Researcher: The target is a bacterial phage tail assembly protein, with this sequence: MASKPRPTETIDLAYEVEIDGVSVDSLTMRRPTVRDQMIVDKMKGTDTEKAVKFFANLCEVSPSTIEALDTVDFTRLSEVLQDFQSPPSTT

The starting nanobody, numbered sequentially along its chain, is: QVQLQESGGGLVQAGGSLRLSCAASGRRSFSFGMGWFRQAPGKEREFVAAVNFVLRKPYNADSVKGRFTISRDNAKNTVSLQMNSLKPEDTAVYYCAAVSDVDIEERAFVYWGQGTQVTVSS

Structure prediction before any mutation:
Amino acid sequence: MASKPRPTETIDLAYEVEIDGVSVDSLTMRRPTVRDQMIVDKMKGTDTEKAVKFFANLCEVSPSTIEALDTVDFTRLSEVLQDFQSPPSTT
Amino acid sequence: QVQLQESGGGLVQAGGSLRLSCAASGRRSFSFGMGWFRQAPGKEREFVAAVNFVLRKPYNADSVKGRFTISRDNAKNTVSLQMNSLKPEDTAVYYCAAVSDVDIEERAFVYWGQGTQVTVSS
């Protein structure tokens, strides 16, 4: 049986950012895997530094892109991640 | 602003179990992490457990390691603290707390619930 597609979520930024002269107005986050978790668990640094790199990996952008986000948009990334981590309904 | 509501406290015999819950609500955004602190009469408030929602990493104080488990519930913005093998020394007011950003260092907890009493009788 073929594997299920792994959905992504697109986040439209409330406050677009500019990176290397290019405007970014949305990010697309993939679902984390166990490998993603293992990579972040091995990182040194503050939780903020780790979270930046974790989101950068999941959105496949530079850490600088995540660092440039408005905090409203960074919070939205956390909300999307939490939605991904919710188990599928069994009821 | 984040609002925190604890539930599940009470009186239990030593060796027993309790499950505390805390729901965060308010505007759409919420904390990057939540945790539990406790304060016994005449003692300083002490860290018990926390979970970083972004990193999915639980943190436990040594005094409760192996006995208490913090987890995020199926409902969003909700954490639970499963307390097993309770001892009289665990008697305290337990406070739910949340951070305003992703850093869950002890001093980052800025939102606090009203507390729920846990009493463990011998």

Modeller: All structures and outcomes here are computed predictions, with nothing measured in a lab.

Researcher: The binder's Phe32, in CDR1, rests against the target's Phe74, Thr75 and Ser78. Is the F32L variant predicted to bind more strongly?

Modeller: No, it is predicted to be weaker, and it has no reliable placement on the target. Leucine is still hydrophobic, but probably covers this helical patch less well than a flat ring.

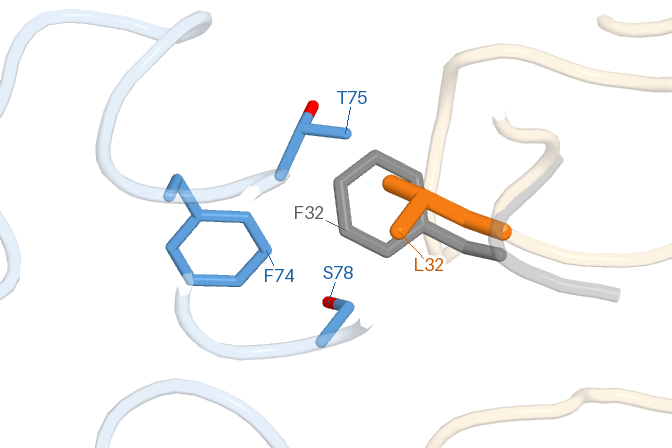
F32L beside the target's Phe74, Thr75 and Ser78, with the old side chain gray, the new one orange and target residues blue. Only one of the repeated predictions is pictured each time, with dashes for its possible hydrogen bonds; only those that persist from model to model count as bonds in the text.

Researcher: In CDR2, Phe53 lies against the target's Gln82 and Tyr59 hydrogen-bonds to its Asp47. In CDR3, Asp103 grazes target Thr48. Does F53S/Y59R/D103Q improve on the best design so far?

Modeller: No, predicted binding declines, and the docking is uncertain. Losing two aromatic contacts is a plausible cause, though the three replacements can't be judged separately.

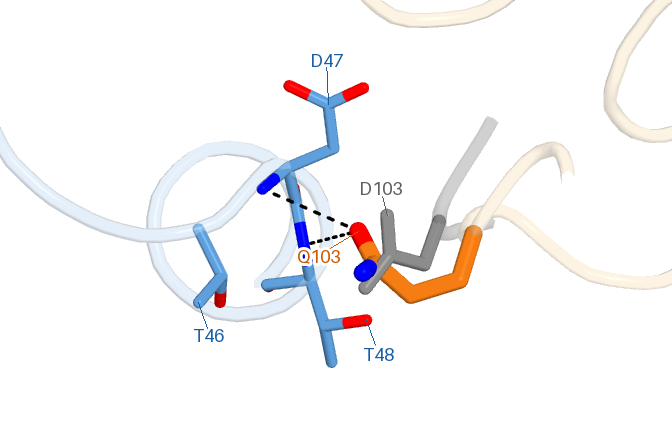
D103Q near the target's Thr46, Asp47 and Thr48.

Researcher: Suppose I say that F53W alone, changing the ring against target Gln82, would impair recognition. True?

Modeller: True, modelled recognition is impaired, with no dependable arrangement of the complex. Being aromatic seems insufficient here, and tryptophan may be too bulky.

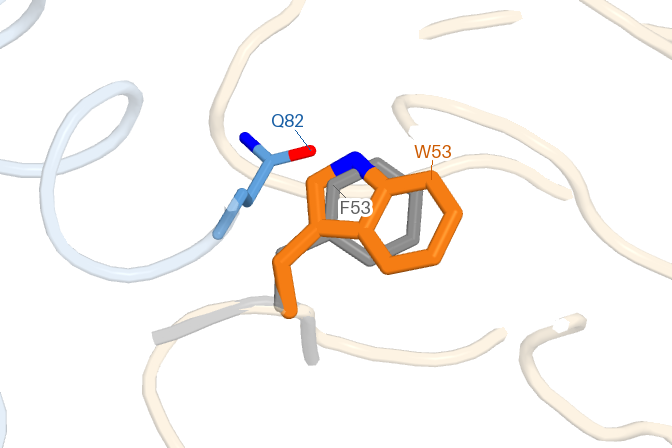
F53W next to the target's Gln82.

Researcher: Arg56, in CDR2, leans on the target's Gln85. Is R56N a good or bad idea?

Modeller: Good idea: predicted affinity rises, making this the best design so far. Asn56 only brushes target Gln37. A short, neutral side chain may fit more easily, but so light a contact hardly explains the gain.

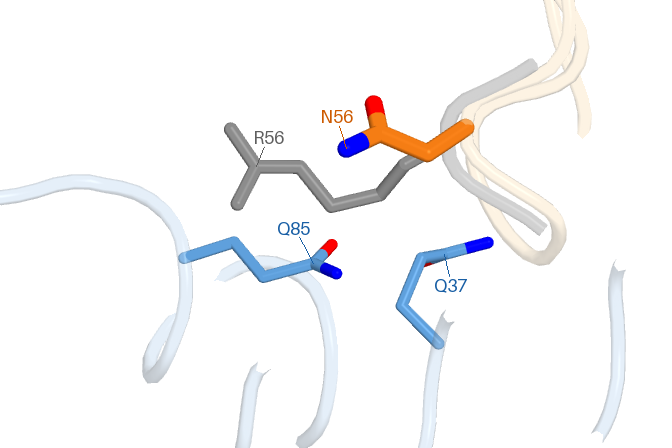
R56N with the target's Gln37 and Gln85.

Researcher: In CDR1, Ser29 has no lasting contact, while the Ser31 backbone hydrogen-bonds to target Ser78 and Gln82. Phe53 also meets Gln82. Does S29R/S31L/F53E strengthen or weaken the complex?

Modeller: It weakens the predicted complex greatly, leaving no trustworthy placement. I suspect Glu53, which trades a packing ring for a charge, but the other replacements may contribute.

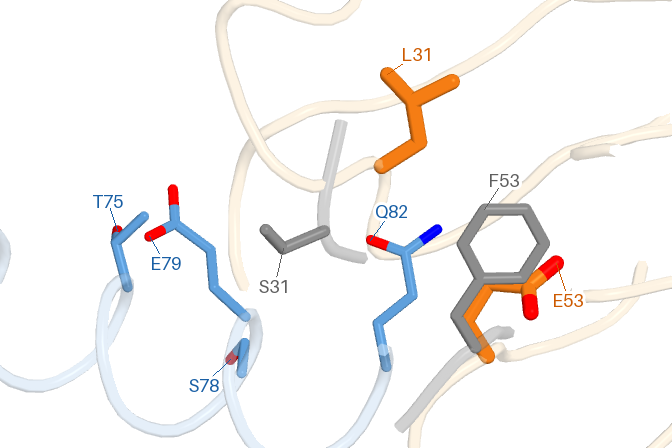
S31L and F53E near the target's Thr75, Ser78, Glu79 and Gln82.

Researcher: The binder's Phe30 now just skims target Gln82, Ser31 has those backbone bonds, and Asn52 in CDR2 hydrogen-bonds to target Asp47. Is complex formation favored by F30I/S31A/N52L?

Modeller: It is strongly disfavored in the prediction, and the binder's position is unresolved. Leucine can't reproduce asparagine's side-chain bond to Asp47, which is one possible cause among three.

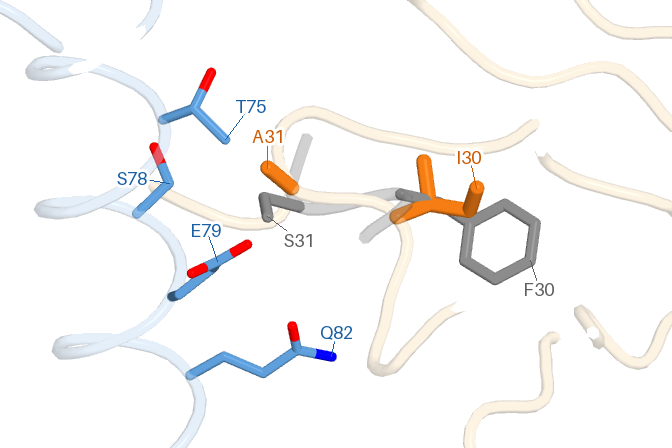
F30I and S31A near the target's Thr75, Ser78, Glu79 and Gln82.

Researcher: Phe30 has that faint contact with Gln82. In CDR3, Val99 has no steady partner and Asp103 sits near the target's like-charged Asp47. Is F30G/V99A/D103S a stronger binder?

Modeller: Yes, it is predicted to be stronger and becomes the best design so far. The Gly30 backbone hydrogen-bonds to target Gln82, and Ser31 bonds to target Glu79. Ala99 makes no lasting contact, Ser103 brushes target Asp47 and Thr48, and the binder's Glu105 is no longer close to Asp47. Less repulsion and a more adaptable CDR1 could both help.

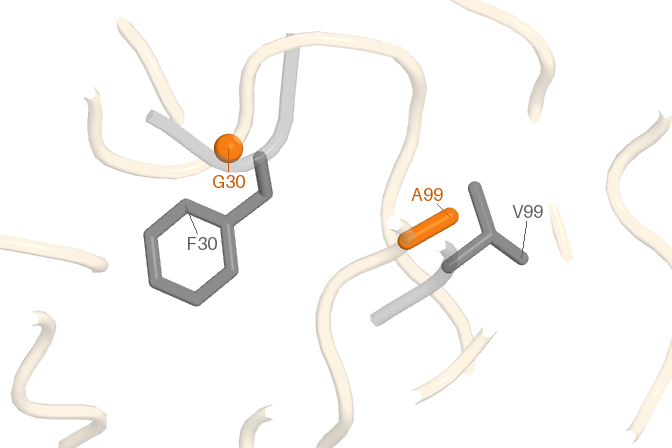
F30G and V99A, with no target residue near enough to be drawn.

Researcher: Back to Phe32, lying on target Phe74, Thr75 and Ser78. Does F32R improve binding?

Modeller: No, predicted binding declines sharply. Arg32 still meets Phe74 and Thr75 and hydrogen-bonds to Thr75 and Ser78, while the binder's Asn74 and Ala75 reach target Gln85 and Pro87. But Ser31 loses its bonds to Ser78 and Glu79, and the binder's Lys76 loses a salt bridge to target Asp83. The binder seems to shift, with new bonds a poor substitute for the ring.

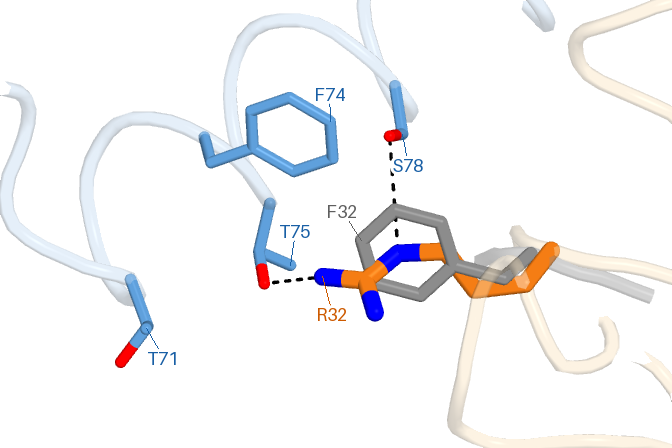
F32R among the target's Thr71, Phe74, Thr75 and Ser78.

Researcher: Asn56 now hydrogen-bonds to target Gln37. Would reversing it with N56R impair recognition?

Modeller: No, predicted recognition stays about steady, and we keep asparagine. Arg56 rests against Gln37, and the framework's Arg72 gains a hydrogen bond to target Gln82, perhaps compensating. Asparagine's earlier advantage seems to depend on its surroundings.

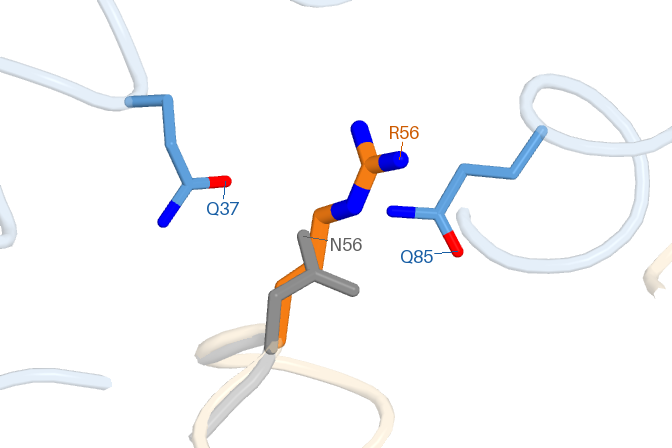
N56R with the target's Gln37 and Gln85.

Researcher: Pro58 in CDR2, and Asp101 and Ile104 in CDR3, make no steady target contact. Is P58T/D101N/I104L a good or bad idea?

Modeller: Good idea: computed affinity rises, giving a new best design so far. Only Asn101 reaches the target, grazing Thr48, and Ser31 loses its bond to target Glu79. The contacts don't explain the gain; loop shape or reduced negative charge might.

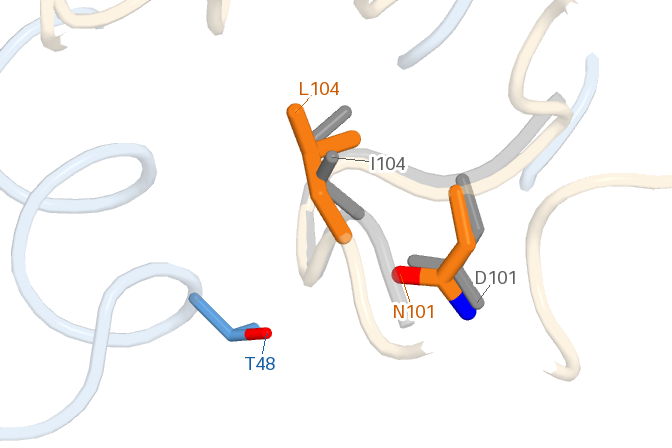
D101N and I104L, with the target's Thr48.

Researcher: Leu55, in CDR2, nestles against target Asp47, Lys50 and Ala51, with a backbone bond to Gln37. Tyr59 bonds to Asp47, and Val102 in CDR3 meets target Thr48, Ala51 and Phe74. Does L55P/Y59G/V102I strengthen or weaken the complex?

Modeller: It weakens it severely in the prediction, and no clear docking emerges. Proline restricts the backbone and lacks an amide hydrogen, while glycine removes the tyrosine's bond. Either could be costly, so Ile102 can't be judged.

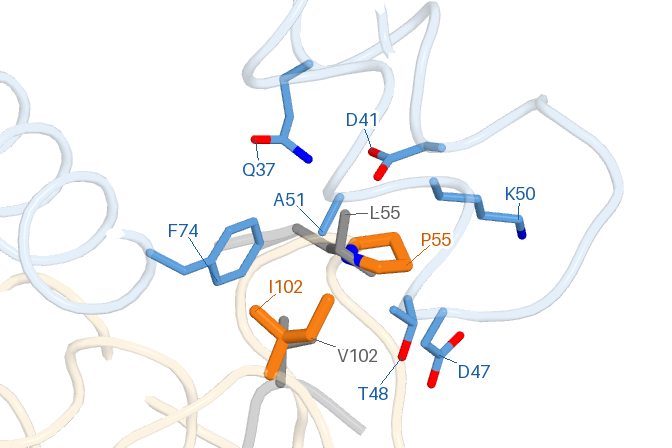
L55P and V102I near the target's Gln37, Asp47, Thr48, Lys50, Ala51 and Phe74.

Researcher: Is complex formation favored by L55W alone, at that same site by target Gln37, Asp47, Lys50 and Ala51?

Modeller: It is predicted to be heavily disfavored. Trp55 spreads onto target Val40, Asp41 and Phe54 and hydrogen-bonds to Asp41, and Val54 also reaches Phe54. Yet the backbone bond to Gln37 goes, as do Asn56's bond to Gln37, Ser31's to Ser78 and Val102's contact with Phe74. The large ring probably pushes the binder out of register.

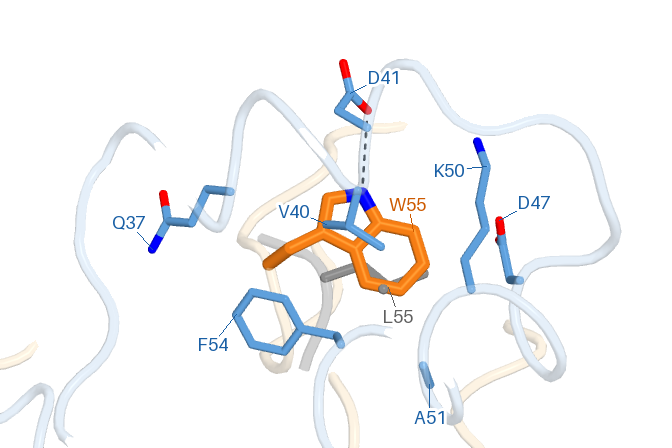
L55W among the target's Gln37, Val40, Asp41, Asp47, Lys50, Ala51 and Phe54.

Researcher: Phe32 covers target Phe74, Thr75 and Ser78, Ser103 skims target Thr48, and Arg107 in CDR3 has no regular partner. Is F32Y/S103D/R107E a stronger binder?

Modeller: No, it is predicted to be weaker. Tyr32 keeps the ring contacts and adds a bond to Thr75. Asp103 hydrogen-bonds to Thr48 and the Asp47 backbone, but sits near Asp47's negative charge. Glu107 makes no lasting contact, and Asn56 loses its bond to Gln37. Added negative charge may outweigh the new bonds, though no replacement is isolated.

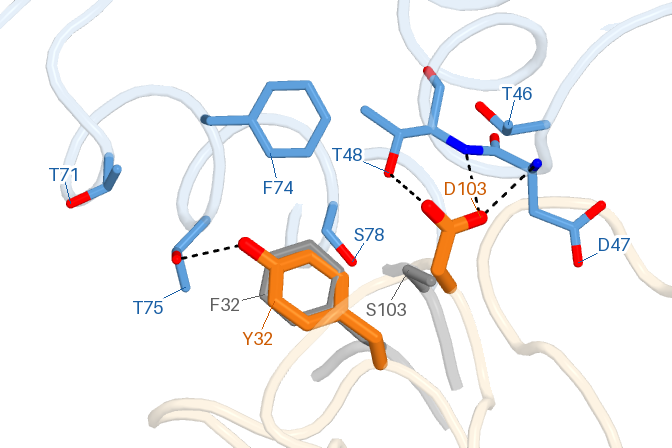
F32Y and S103D near the target's Asp47, Thr48, Phe74, Thr75 and Ser78.

Researcher: Val54, in CDR2, tucks against the target's Ala51, Phe55 and Leu81. Does V54A improve on the best design so far?

Modeller: No, predicted binding falls steeply, with no credible placement. Removing two methyl groups probably leaves this hydrophobic pocket underfilled, which suggests valine is an anchor.

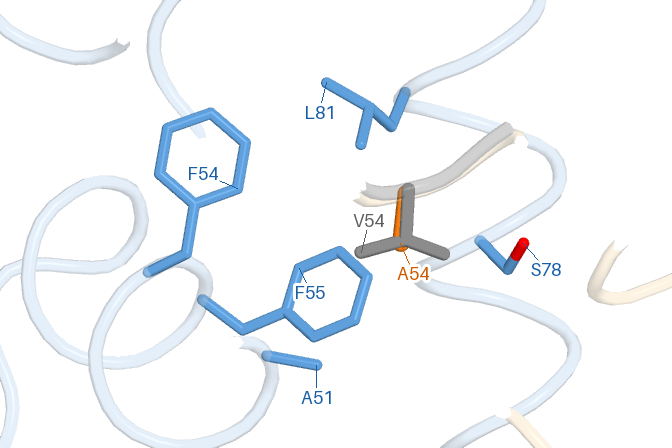
V54A by the target's Ala51, Phe54, Phe55, Ser78 and Leu81.

Researcher: Gly30 now only brushes target Gln82, Asn56 touches and bonds to target Gln37, and Leu104 has no steady contact. Would restoring the starting residues with G30F/N56R/L104I impair recognition?

Modeller: Yes, modelled recognition is impaired. Phe30 and Ile104 find no lasting partner, and Arg56 touches Gln37 without the bond, although Ser31 now lies against target Ser78 and Glu79. N56R alone was neutral earlier, so positions 30 and 104 are the likelier causes.

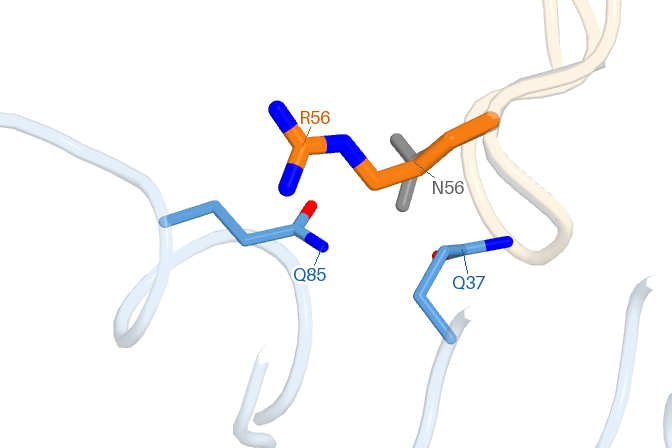
N56R alongside the target's Gln37 and Gln85.

Researcher: Phe53 meets target Gln82, and Leu55 holds its site by Gln37, Asp47, Lys50 and Ala51. Lys57, also in CDR2, forms a salt bridge with target Asp47 while lying near the like-charged Lys50. Is F53Y/L55Y/K57M a good or bad idea?

Modeller: Bad idea: predicted binding drops a long way, and the docking is unreliable. Methionine can't form the salt bridge, and Tyr55 may crowd its site as tryptophan seems to. Tyr53's share is unknown.

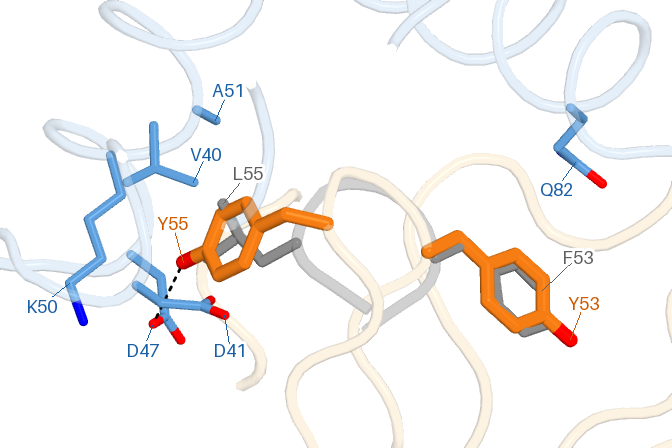
L55Y and F53Y near the target's Val40, Asp41, Asp47, Lys50, Ala51 and Gln82.

Researcher: Arg28 in CDR1 grazes target Glu79, Ser103 grazes target Thr48, and Leu55 has the same contacts as before. Does R28K/L55F/S103R strengthen or weaken the complex?

Modeller: It weakens the computed complex greatly. Lys28 still skims Glu79, and Arg103 only brushes target Thr46, Asp47 and Thr48. Phe55 reaches target Val40 but lacks the backbone bond to Gln37. Val54 leaves Ala51, and both Lys57 and Tyr59 lose their bonds to Asp47. A ring at 55 again looks disruptive, though it isn't acting alone.

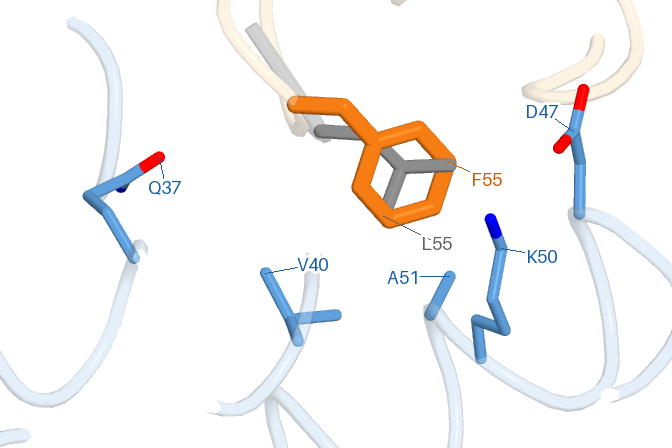
L55F among the target's Gln37, Val40, Asp47, Lys50 and Ala51.

Researcher: The Ser31 backbone hydrogen-bonds to target Ser78 and Gln82. Is complex formation favored by S31I?

Modeller: It is favored in the prediction, and this becomes the best design so far. Ile31 keeps only the backbone bond to Gln82, but Ser29 and the Gly30 backbone now bond to target Glu79, and Tyr59 settles against Asp47. The branched side chain may steer CDR1 into a better shape.

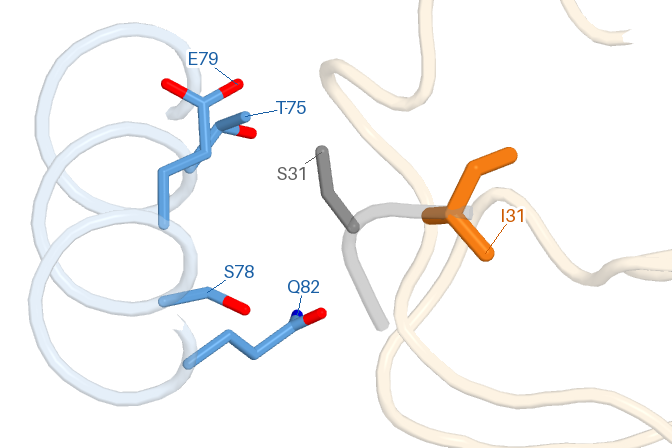
S31I near the target's Thr75, Ser78, Glu79 and Gln82.

Researcher: Which design is best overall?

Modeller: The one carrying F30G/S31I/R56N/P58T/V99A/D101N/D103S/I104L, which is predicted to bind far better than the start, with a confidently modelled interface. Its sequence is: QVQLQESGGGLVQAGGSLRLSCAASGRRSGIFGMGWFRQAPGKEREFVAAVNFVLNKTYNADSVKGRFTISRDNAKNTVSLQMNSLKPEDTAVYYCAAASNVSLEERAFVYWGQGTQVTVSS

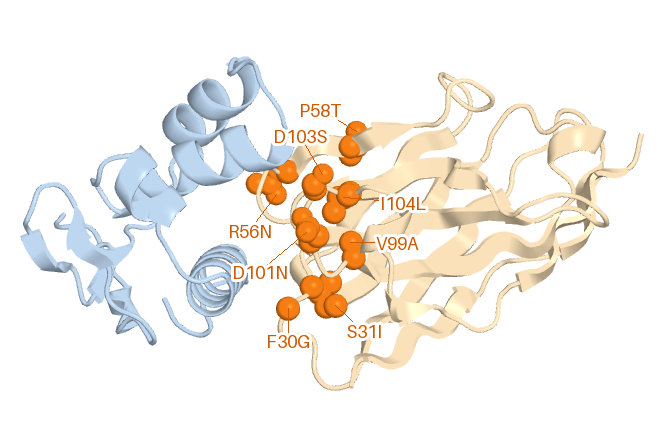
The final complex, with the target pale blue, the binder pale orange and side chains that differ from the start as orange spheres.

Researcher: What does this target want from a binder?

Modeller: The predictions favor closely fitted hydrophobic side chains on its helices. That means Phe32 on target Phe74, Thr75 and Ser78, Phe53 on Gln82, Val54 in the pocket of Ala51, Phe55 and Leu81, and Leu55 by Asp47, Lys50 and Ala51. Val102 adds contact with Thr48, Ala51 and Phe74, though it is never varied alone.

Around that core, they favor polar partners: the binder's Lys57 and Tyr59 for target Asp47, and Asn56 and the Leu55 backbone for Gln37, with arginine sometimes tolerated at 56. In CDR1, Ser29, Gly30 and Ile31 bond to target Glu79 and Gln82, largely through the backbone.

They argue against shrinking Val54, putting leucine or arginine at 32, enlarging Phe53 to tryptophan or placing a ring at 55. Less certainly, they disfavor acidic CDR3 residues near target Asp47. Extra contacts from one side chain don't appear to pay when its neighbors lose theirs.